Interviewer: A glutamate on one strand of our target, a carboxypeptidase regulatory-like domain-containing protein from Chitinophaga, meets an antibody Fv through both its backbone and its side chain.

The target is: MVIIQYPHKLMANIVTGSIQDTNGNPVPGATETIELTCRAEPNGSGRMIQLANGQNIVYNWIVYMPKGAAVLADGAKVSITQDGRQIAKGQVLRFSKGQLDARLWL

The starting Fv is: VH: EVQLVESGGGLVQPGRSLTLSCGASGFPFQYSKMHWVRQAPGKGLEWVSGISSDGSSTGYADSVKGRFIISRDNAKNSLYLHMRSLTAEDTALYYCAKIIMIGDPDNTYIAYWGQGTLVTVSS VL: QSVLTQPPSVSAAPGQKVAISCSGSTSDVMANYVSWYQQFPGTAPKLLLYDDNKRPSGIPDRFSGSKSGTSATLGITGLQTGDEAVYFCSTWYSSLRRYLFGGGTKLTVL

Modelled complex:
Amino acid sequence: MVIIQYPHKLMANIVTGSIQDTNGNPVPGATETIELTCRAEPNGSGRMIQLANGQNIVYNWIVYMPKGAAVLADGAKVSITQDGRQIAKGQVLRFSKGQLDARLWL
Amino acid sequence: EVQLVESGGGLVQPGRSLTLSCGASGFPFQYSKMHWVRQAPGKGLEWVSGISSDGSSTGYADSVKGRFIISRDNAKNSLYLHMRSLTAEDTALYYCAKIIMIGDPDNTYIAYWGQGTLVTVSS
Amino acid sequence: QSVLTQPPSVSAAPGQKVAISCSGSTSDVMANYVSWYQQFPGTAPKLLLYDDNKRPSGIPDRFSGSKSGTSATLGITGLQTGDEAVYFCSTWYSSLRRYLFGGGTKLTVL
């Protein structure tokens, strides 16, 4: 019997920081496409999350990731698969790092 | 700068085995899905195999299923293709390839290719 | 069986235009976005277009794409001798979870 804590895959893009041109003006950093392991769970109880602007919204999915997962920006587009089939798609409402895991809401 | 460098190709007899390697740099390899694509001399491109970032999921073209094994070593930033029971139809230039996602998250593309390593299967 | 079909070759004079077709055998084959690759002799393929009609940075606007039904088209205007290459279409085929490639179209600029 095998128990898989993170049975899903998440695809997203991250930006690797801000860089400067030869005149010192900021330009966006490189974009990297990443795949992370995760567990996506539907919002069965209709719980809300508070957005950065203070607005409360009912989220569709909560996504758990191992400690040390790459940080995703609010609004980042994500696709989540199980065994190669999409089970969730959306934009990050909020990302939070905890001491034991990372999580985001879609 | 993304770099993909294939090695391990050569001349082999039918029925023999060969392992190809791809050294990767310039991107977070441990978070990247990776692929092998081949091109027979004077012919088109054929997707051969793909592997998830952590190696837990793999896929194969029907022409190689059961004979080829894709693997990776994220500590060494390396991708491998273990080829068994080679036939003349496996003669090709083998490319290591990295996908990207641009725009819609449902769409990914093979955007970075190595130089290829030539495998020739001949008696 | 799934197939992406391209003409084996096309030709036109410098300054003219060409269209290179890519036809999927079913609508399921062509359900996802099409990408196009350019390959010069002795080099690896290069991404030319993605999402049916979008250009990566550095690709001039004389390269364009379209898709309708089960057919995608790469258009090249203002042909230059440096455009001589083989052009491949590609798409992700969800049913078999693999990338498909067309057979390639050799462009000759006469």

How do they meet?

Designer: That glutamate, Glu35, lies against HC Tyr31, HC Lys33 and HC Ser53. HC and LC mark the antibody's heavy and light chains, each numbered sequentially; unmarked residues are the target's. Every structure and outcome here is a model's prediction, untested by experiment. Each mutant is compared with the parent sequence, the best design so far.

Interviewer: What does HC P28T/D54V/K98S do?

Designer: It is predicted to impair binding severely. In the parent, HC Pro28 rests on Glu32, HC Lys98 grazes it, and HC Asp54 pairs with Lys9. The mutant cannot be placed reliably, but valine could not keep that salt bridge.

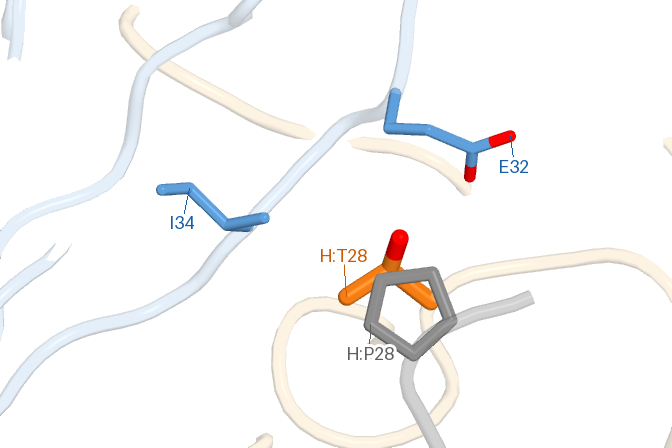
HC P28T overlaid on the parent's pose near Glu32 and Ile34, with the old side chain gray, the new orange and target residues blue. Only one of the repeated predictions is pictured each time, with dashes for its possible hydrogen bonds; some don't hold up in repeat predictions, and the text doesn't count them.

Interviewer: And HC G26R/I100M/P105M?

Designer: Predicted binding is essentially unchanged, so the parent stays. HC Arg26 finds no lasting partner. HC Met100 gains packing against Thr31 and Glu32, while HC Met105 keeps Ser79 but loses Lys77 and Lys89. These may cancel.

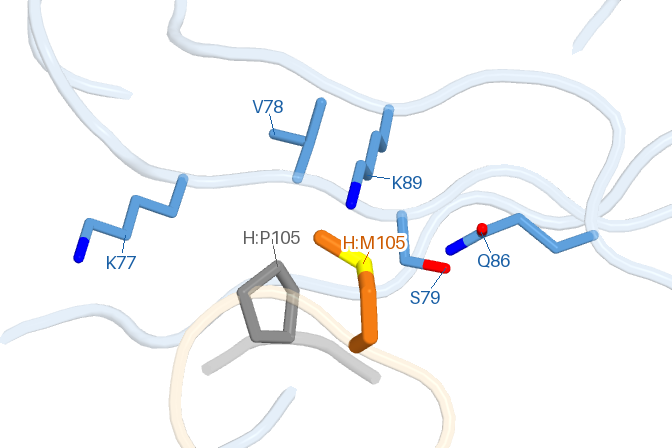
HC P105M beside Lys77, Ser79 and Lys89.

Interviewer: What about HC Y31F/S32A/K33R, in CDR-H1?

Designer: It is predicted to improve binding and becomes the parent sequence. HC Phe31 retains Ile34, Leu36 and the backbone hydrogen bond to Glu35, and adds Ala70. HC Ala32 loses only a glancing touch on Thr33. HC Arg33 gives up Met11 but forms a salt bridge with Glu35. Better hydrophobic packing and charge pairing could both contribute.

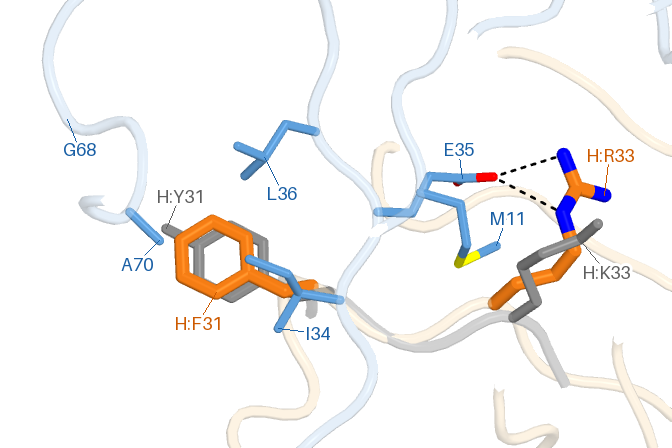
HC Y31F/K33R with Ile34, Glu35, Leu36 and Ala70.

Interviewer: HC R33N/S53D/I100L?

Designer: This is predicted to impair binding greatly, leaving no dependable pose. Asparagine removes the charge paired with Glu35, and aspartate puts a like charge where HC Ser53 hydrogen-bonds to it, so repulsion is plausible. HC Ile100 only brushes Thr33.

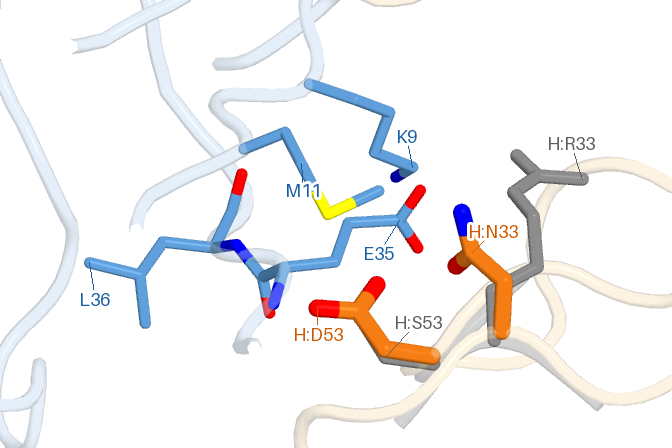
HC R33N/S53D overlaid near Lys9 and Glu35.

Interviewer: How does HC F31G/K98N/G103R fare?

Designer: Predicted binding is badly impaired, and the placement is uncertain. Glycine removes the ring covering Ile34, Leu36 and Ala70, while asparagine cannot keep this parent's salt bridge from HC Lys98 to Glu32. HC Arg103 might also repel nearby Lys77.

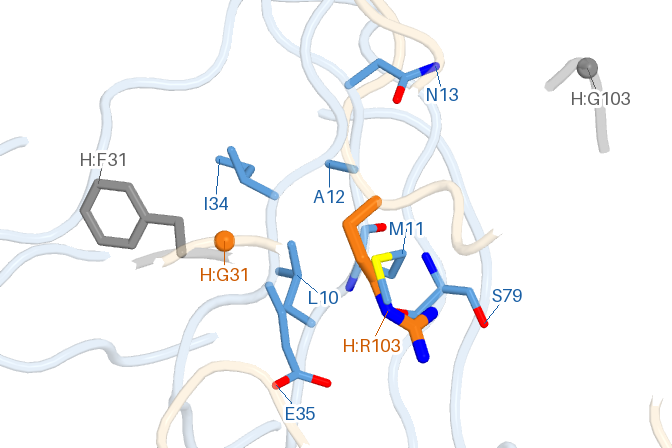
HC F31G/G103R overlaid near Met11, Ile34 and Ser79.

Interviewer: And HC S53K/I99Y/G103D?

Designer: The model predicts sharply impaired binding and settles on no pose. Lysine complements Glu35 in charge but may not fit the serine's space. The other substitutions add bulk where the parent skims Met11, Thr33 and Lys77.

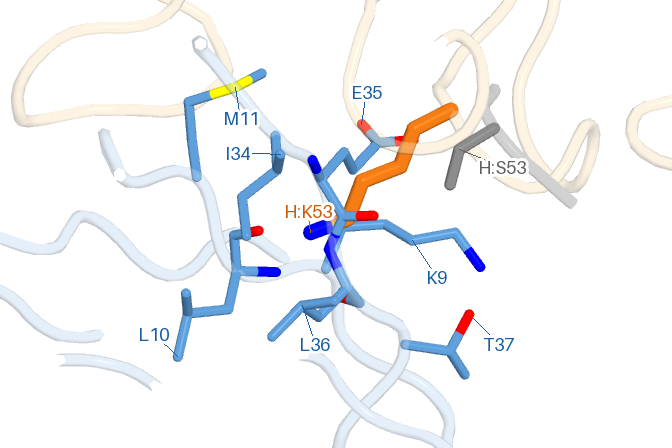
HC S53K overlaid near Lys9, Glu35 and Thr37.

Interviewer: What about HC S53T/G103R?

Designer: It too is predicted to impair binding severely, with no trustworthy structure. Threonine keeps a hydroxyl for Glu35, though its methyl may crowd the site. Arginine replacing glycine near Lys77 could equally be responsible.

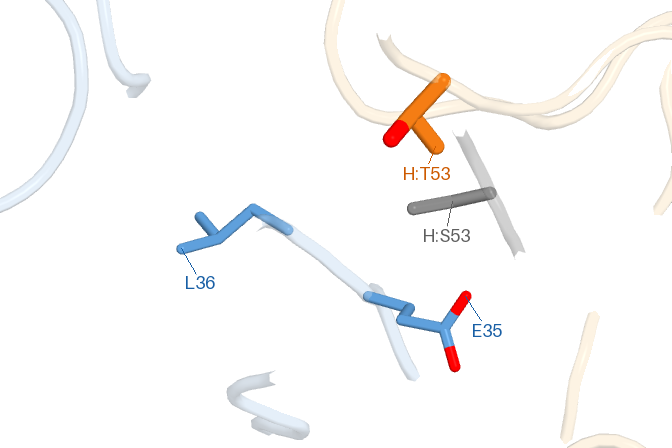
HC S53T beside Glu35 and Leu36.

Interviewer: HC S53I/I100L?

Designer: Binding is expected to be greatly impaired, and no clear pose emerges. HC Ile53 has no hydroxyl to offer Glu35. That seems likelier to matter than reshaping HC Ile100 at the edge of Thr33, but neither substitution is isolated.

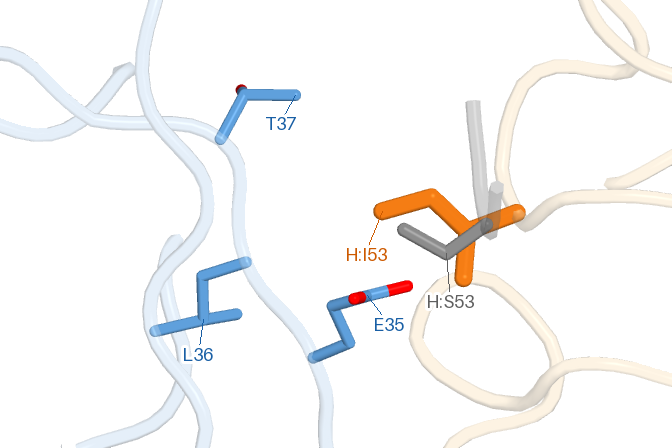
HC S53I beside Glu35, Leu36 and Thr37.

Interviewer: What happens with HC F31K/M101Y/D106Q?

Designer: The prediction is heavily impaired binding. HC Lys31 holds Ile34 and the Glu35 backbone but loses Leu36 and Ala70. HC Gln106 keeps Gln86 but loses Ser79 and the Lys89 salt bridge. HC Tyr101 preserves methionine's contacts with Met11, Ala12, Asn13 and Thr33 and adds hydrogen bonds, apparently too little to compensate.

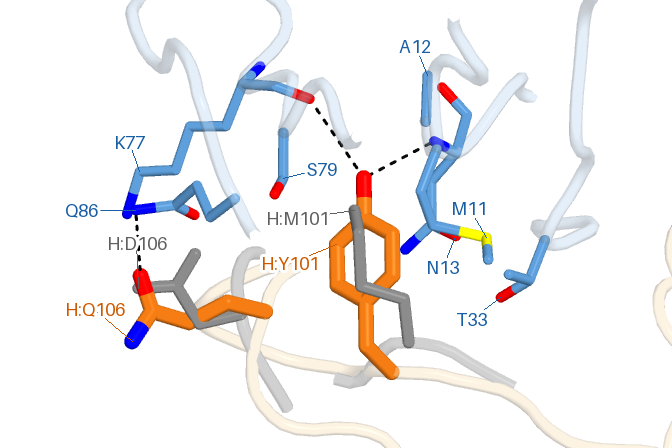
HC M101Y/D106Q with Met11, Asn13, Thr33 and Gln86.

Interviewer: And HC K98L/D104Y with LC R97F?

Designer: Together they are predicted to impair binding drastically. The parent's salt bridges from HC Lys98 to Glu32 and HC Asp104 to Lys89 become impossible, as does the LC Arg97 side chain's hydrogen bond to the Asp83 backbone. Without a reliable pose, the cause stays unresolved.

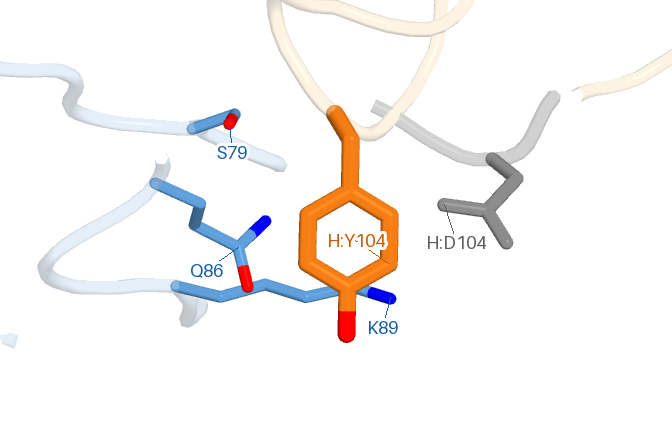
HC D104Y overlaid near Ser79, Gln86 and Lys89.

Interviewer: HC D54P/D106E?

Designer: This pair is predicted to impair binding greatly, and its docking is unclear. Proline removes the charge facing Lys9 and may distort CDR-H2. Glutamate stays acidic, but could be too long for aspartate's contacts with Ser79, Gln86 and Lys89.

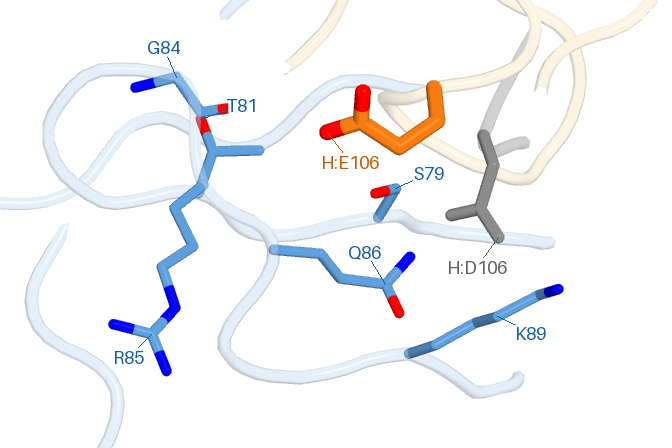
HC D106E overlaid near Ser79, Gln86 and Lys89.

Interviewer: How about HC S53D/M101E/D106N?

Designer: Modelled binding is severely impaired, with no convincing placement. Aspartate would again face Glu35, glutamate puts a charge where methionine lies against Met11 and Ala12, and asparagine cannot form the Lys89 salt bridge. Each could hurt.

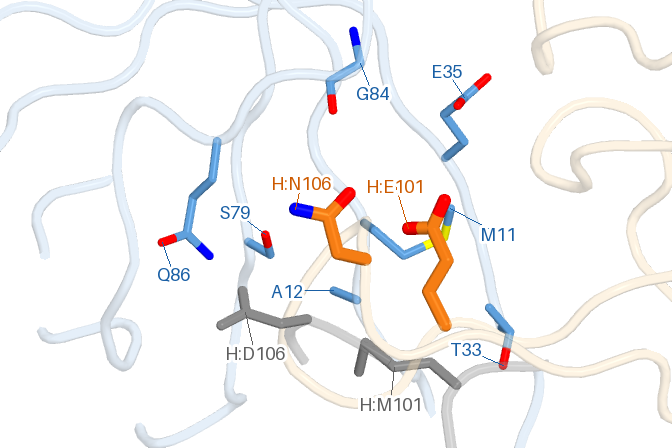
HC M101E/D106N overlaid near Met11, Ala12, Thr33 and Gln86.

Interviewer: And HC F27W/S52G?

Designer: It is predicted to impair binding. HC Trp27 presses against Glu32, which phenylalanine only grazes, and HC Gly52 loses a faint touch on Lys9. These contacts do not readily explain the decline.

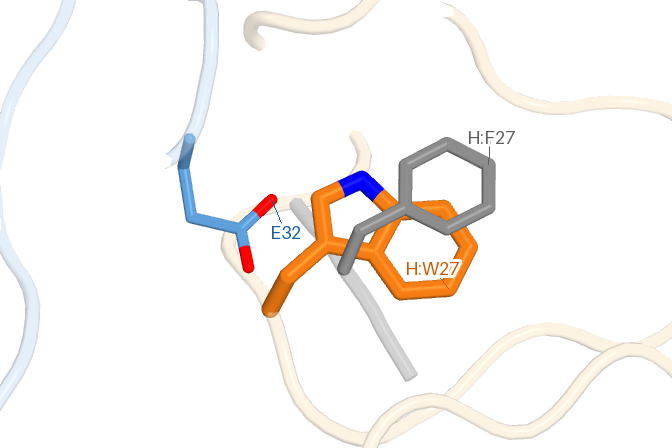
HC F27W beside Glu32.

Interviewer: HC F27L/P28V with LC R97K?

Designer: Predicted binding is impaired here too. HC Leu27 remains marginal, and HC Val28 gains a backbone hydrogen bond to Glu32. However, HC Lys98 trades its Glu32 salt bridge for a bond to the Thr33 backbone, and LC Lys97 still bonds to Asp83 but no longer nestles against it or Gly84. The losses may outweigh the gains.

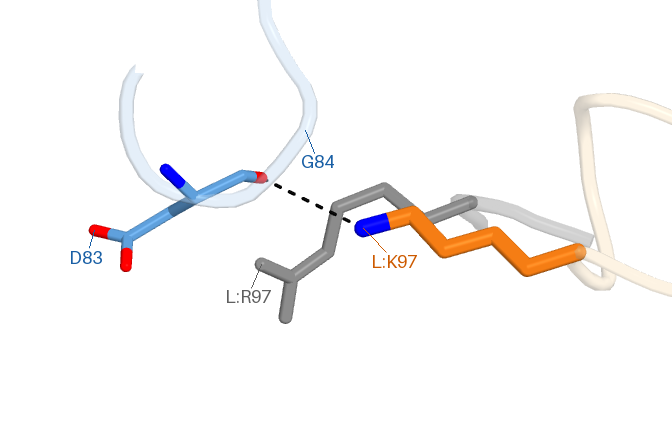
LC R97K beside Asp83 and Gly84.

Interviewer: What about HC D104Y/P105E?

Designer: This CDR-H3 pair is predicted to improve binding and is carried forward. HC Tyr104 exchanges the Lys89 salt bridge for packing across Lys77, Val78, Lys89 and Gly90; lysine's long hydrocarbon stem can suit an aromatic ring. HC Glu105 leaves proline's patch to touch Met11 and hydrogen-bond to Ser79 through its backbone. Since the same tyrosine appears in an earlier impaired mutant, either it needs proline to vacate that patch or its companions there do the damage.

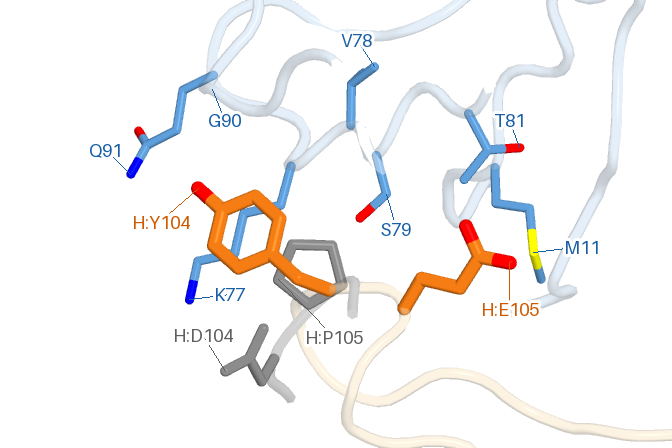
HC D104Y/P105E with Met11, Lys77, Val78, Ser79 and Gly90.

Interviewer: And HC F31H/S53L?

Designer: Against the new parent sequence, it is predicted to impair binding severely, with no credible pose. Histidine is more polar than the ring on Ile34, Leu36 and Ala70, and leucine cannot reproduce serine's side-chain bonding to Glu35. Either may contribute.

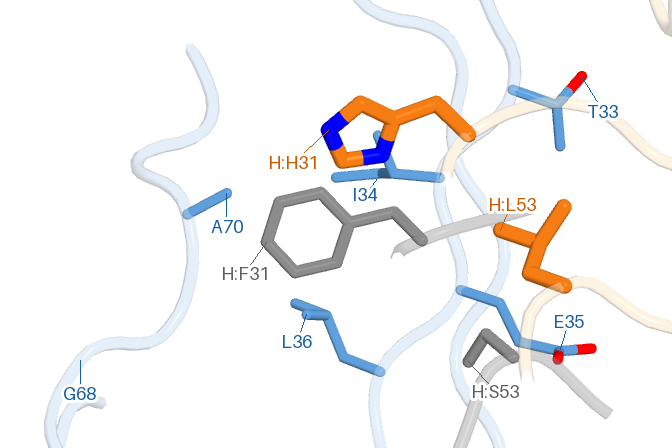
HC F31H/S53L with Ile34, Glu35, Leu36 and Ala70.

Interviewer: HC F31Y/R33Y/Y104S?

Designer: Binding is predicted to be greatly impaired, and the antibody sits differently. HC Tyr31 keeps its packing but loses the Glu35 backbone bond, HC Tyr33 scarcely reaches Glu35, and HC Ser104 has no stable contact. Weakening both patches probably permits the shift.

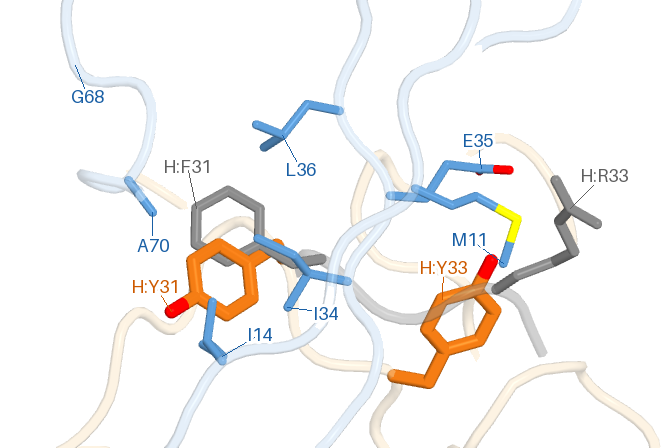
HC F31Y/R33Y with Met11, Ile34, Glu35 and Leu36.

Interviewer: Which design comes out best?

Designer: HC Y31F/S32A/K33R/D104Y/P105E, with LC unchanged. It is predicted to improve binding over the start, with moderate confidence in its interface.

Its sequence is: VH: EVQLVESGGGLVQPGRSLTLSCGASGFPFQFARMHWVRQAPGKGLEWVSGISSDGSSTGYADSVKGRFIISRDNAKNSLYLHMRSLTAEDTALYYCAKIIMIGYEDNTYIAYWGQGTLVTVSS VL: QSVLTQPPSVSAAPGQKVAISCSGSTSDVMANYVSWYQQFPGTAPKLLLYDDNKRPSGIPDRFSGSKSGTSATLGITGLQTGDEAVYFCSTWYSSLRRYLFGGGTKLTVL

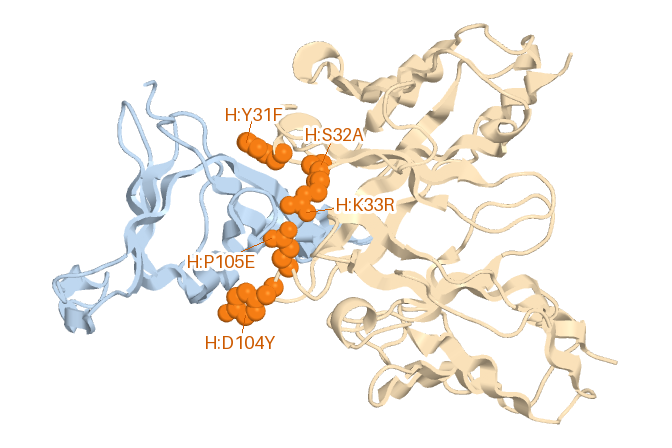
The final complex, with the target pale blue, the binder pale orange and side chains differing from the start as orange spheres.

Interviewer: So what does this target want?

Designer: Around Glu35, the predictions favor HC Phe31 covering the neighboring hydrophobic residues, HC Arg33 supplying the opposite charge, and small, hydrogen-bonding HC Ser53. In CDR-H3, they favor HC Met101 against Met11 and Thr33, and aromatic HC Tyr104 across Lys77 and Lys89, together with HC Glu105. They also retain acidic HC Asp54 for Lys9, basic HC Lys98 for Glu32, and LC Arg97 against Asp83 and Gly84.

They disfavor mutants that enlarge HC Ser53, remove the ring of HC Phe31, charge HC Gly103, or replace HC Asp54, HC Lys98 or HC Asp106. Because substitutions always come in groups, each single-position preference remains an inference.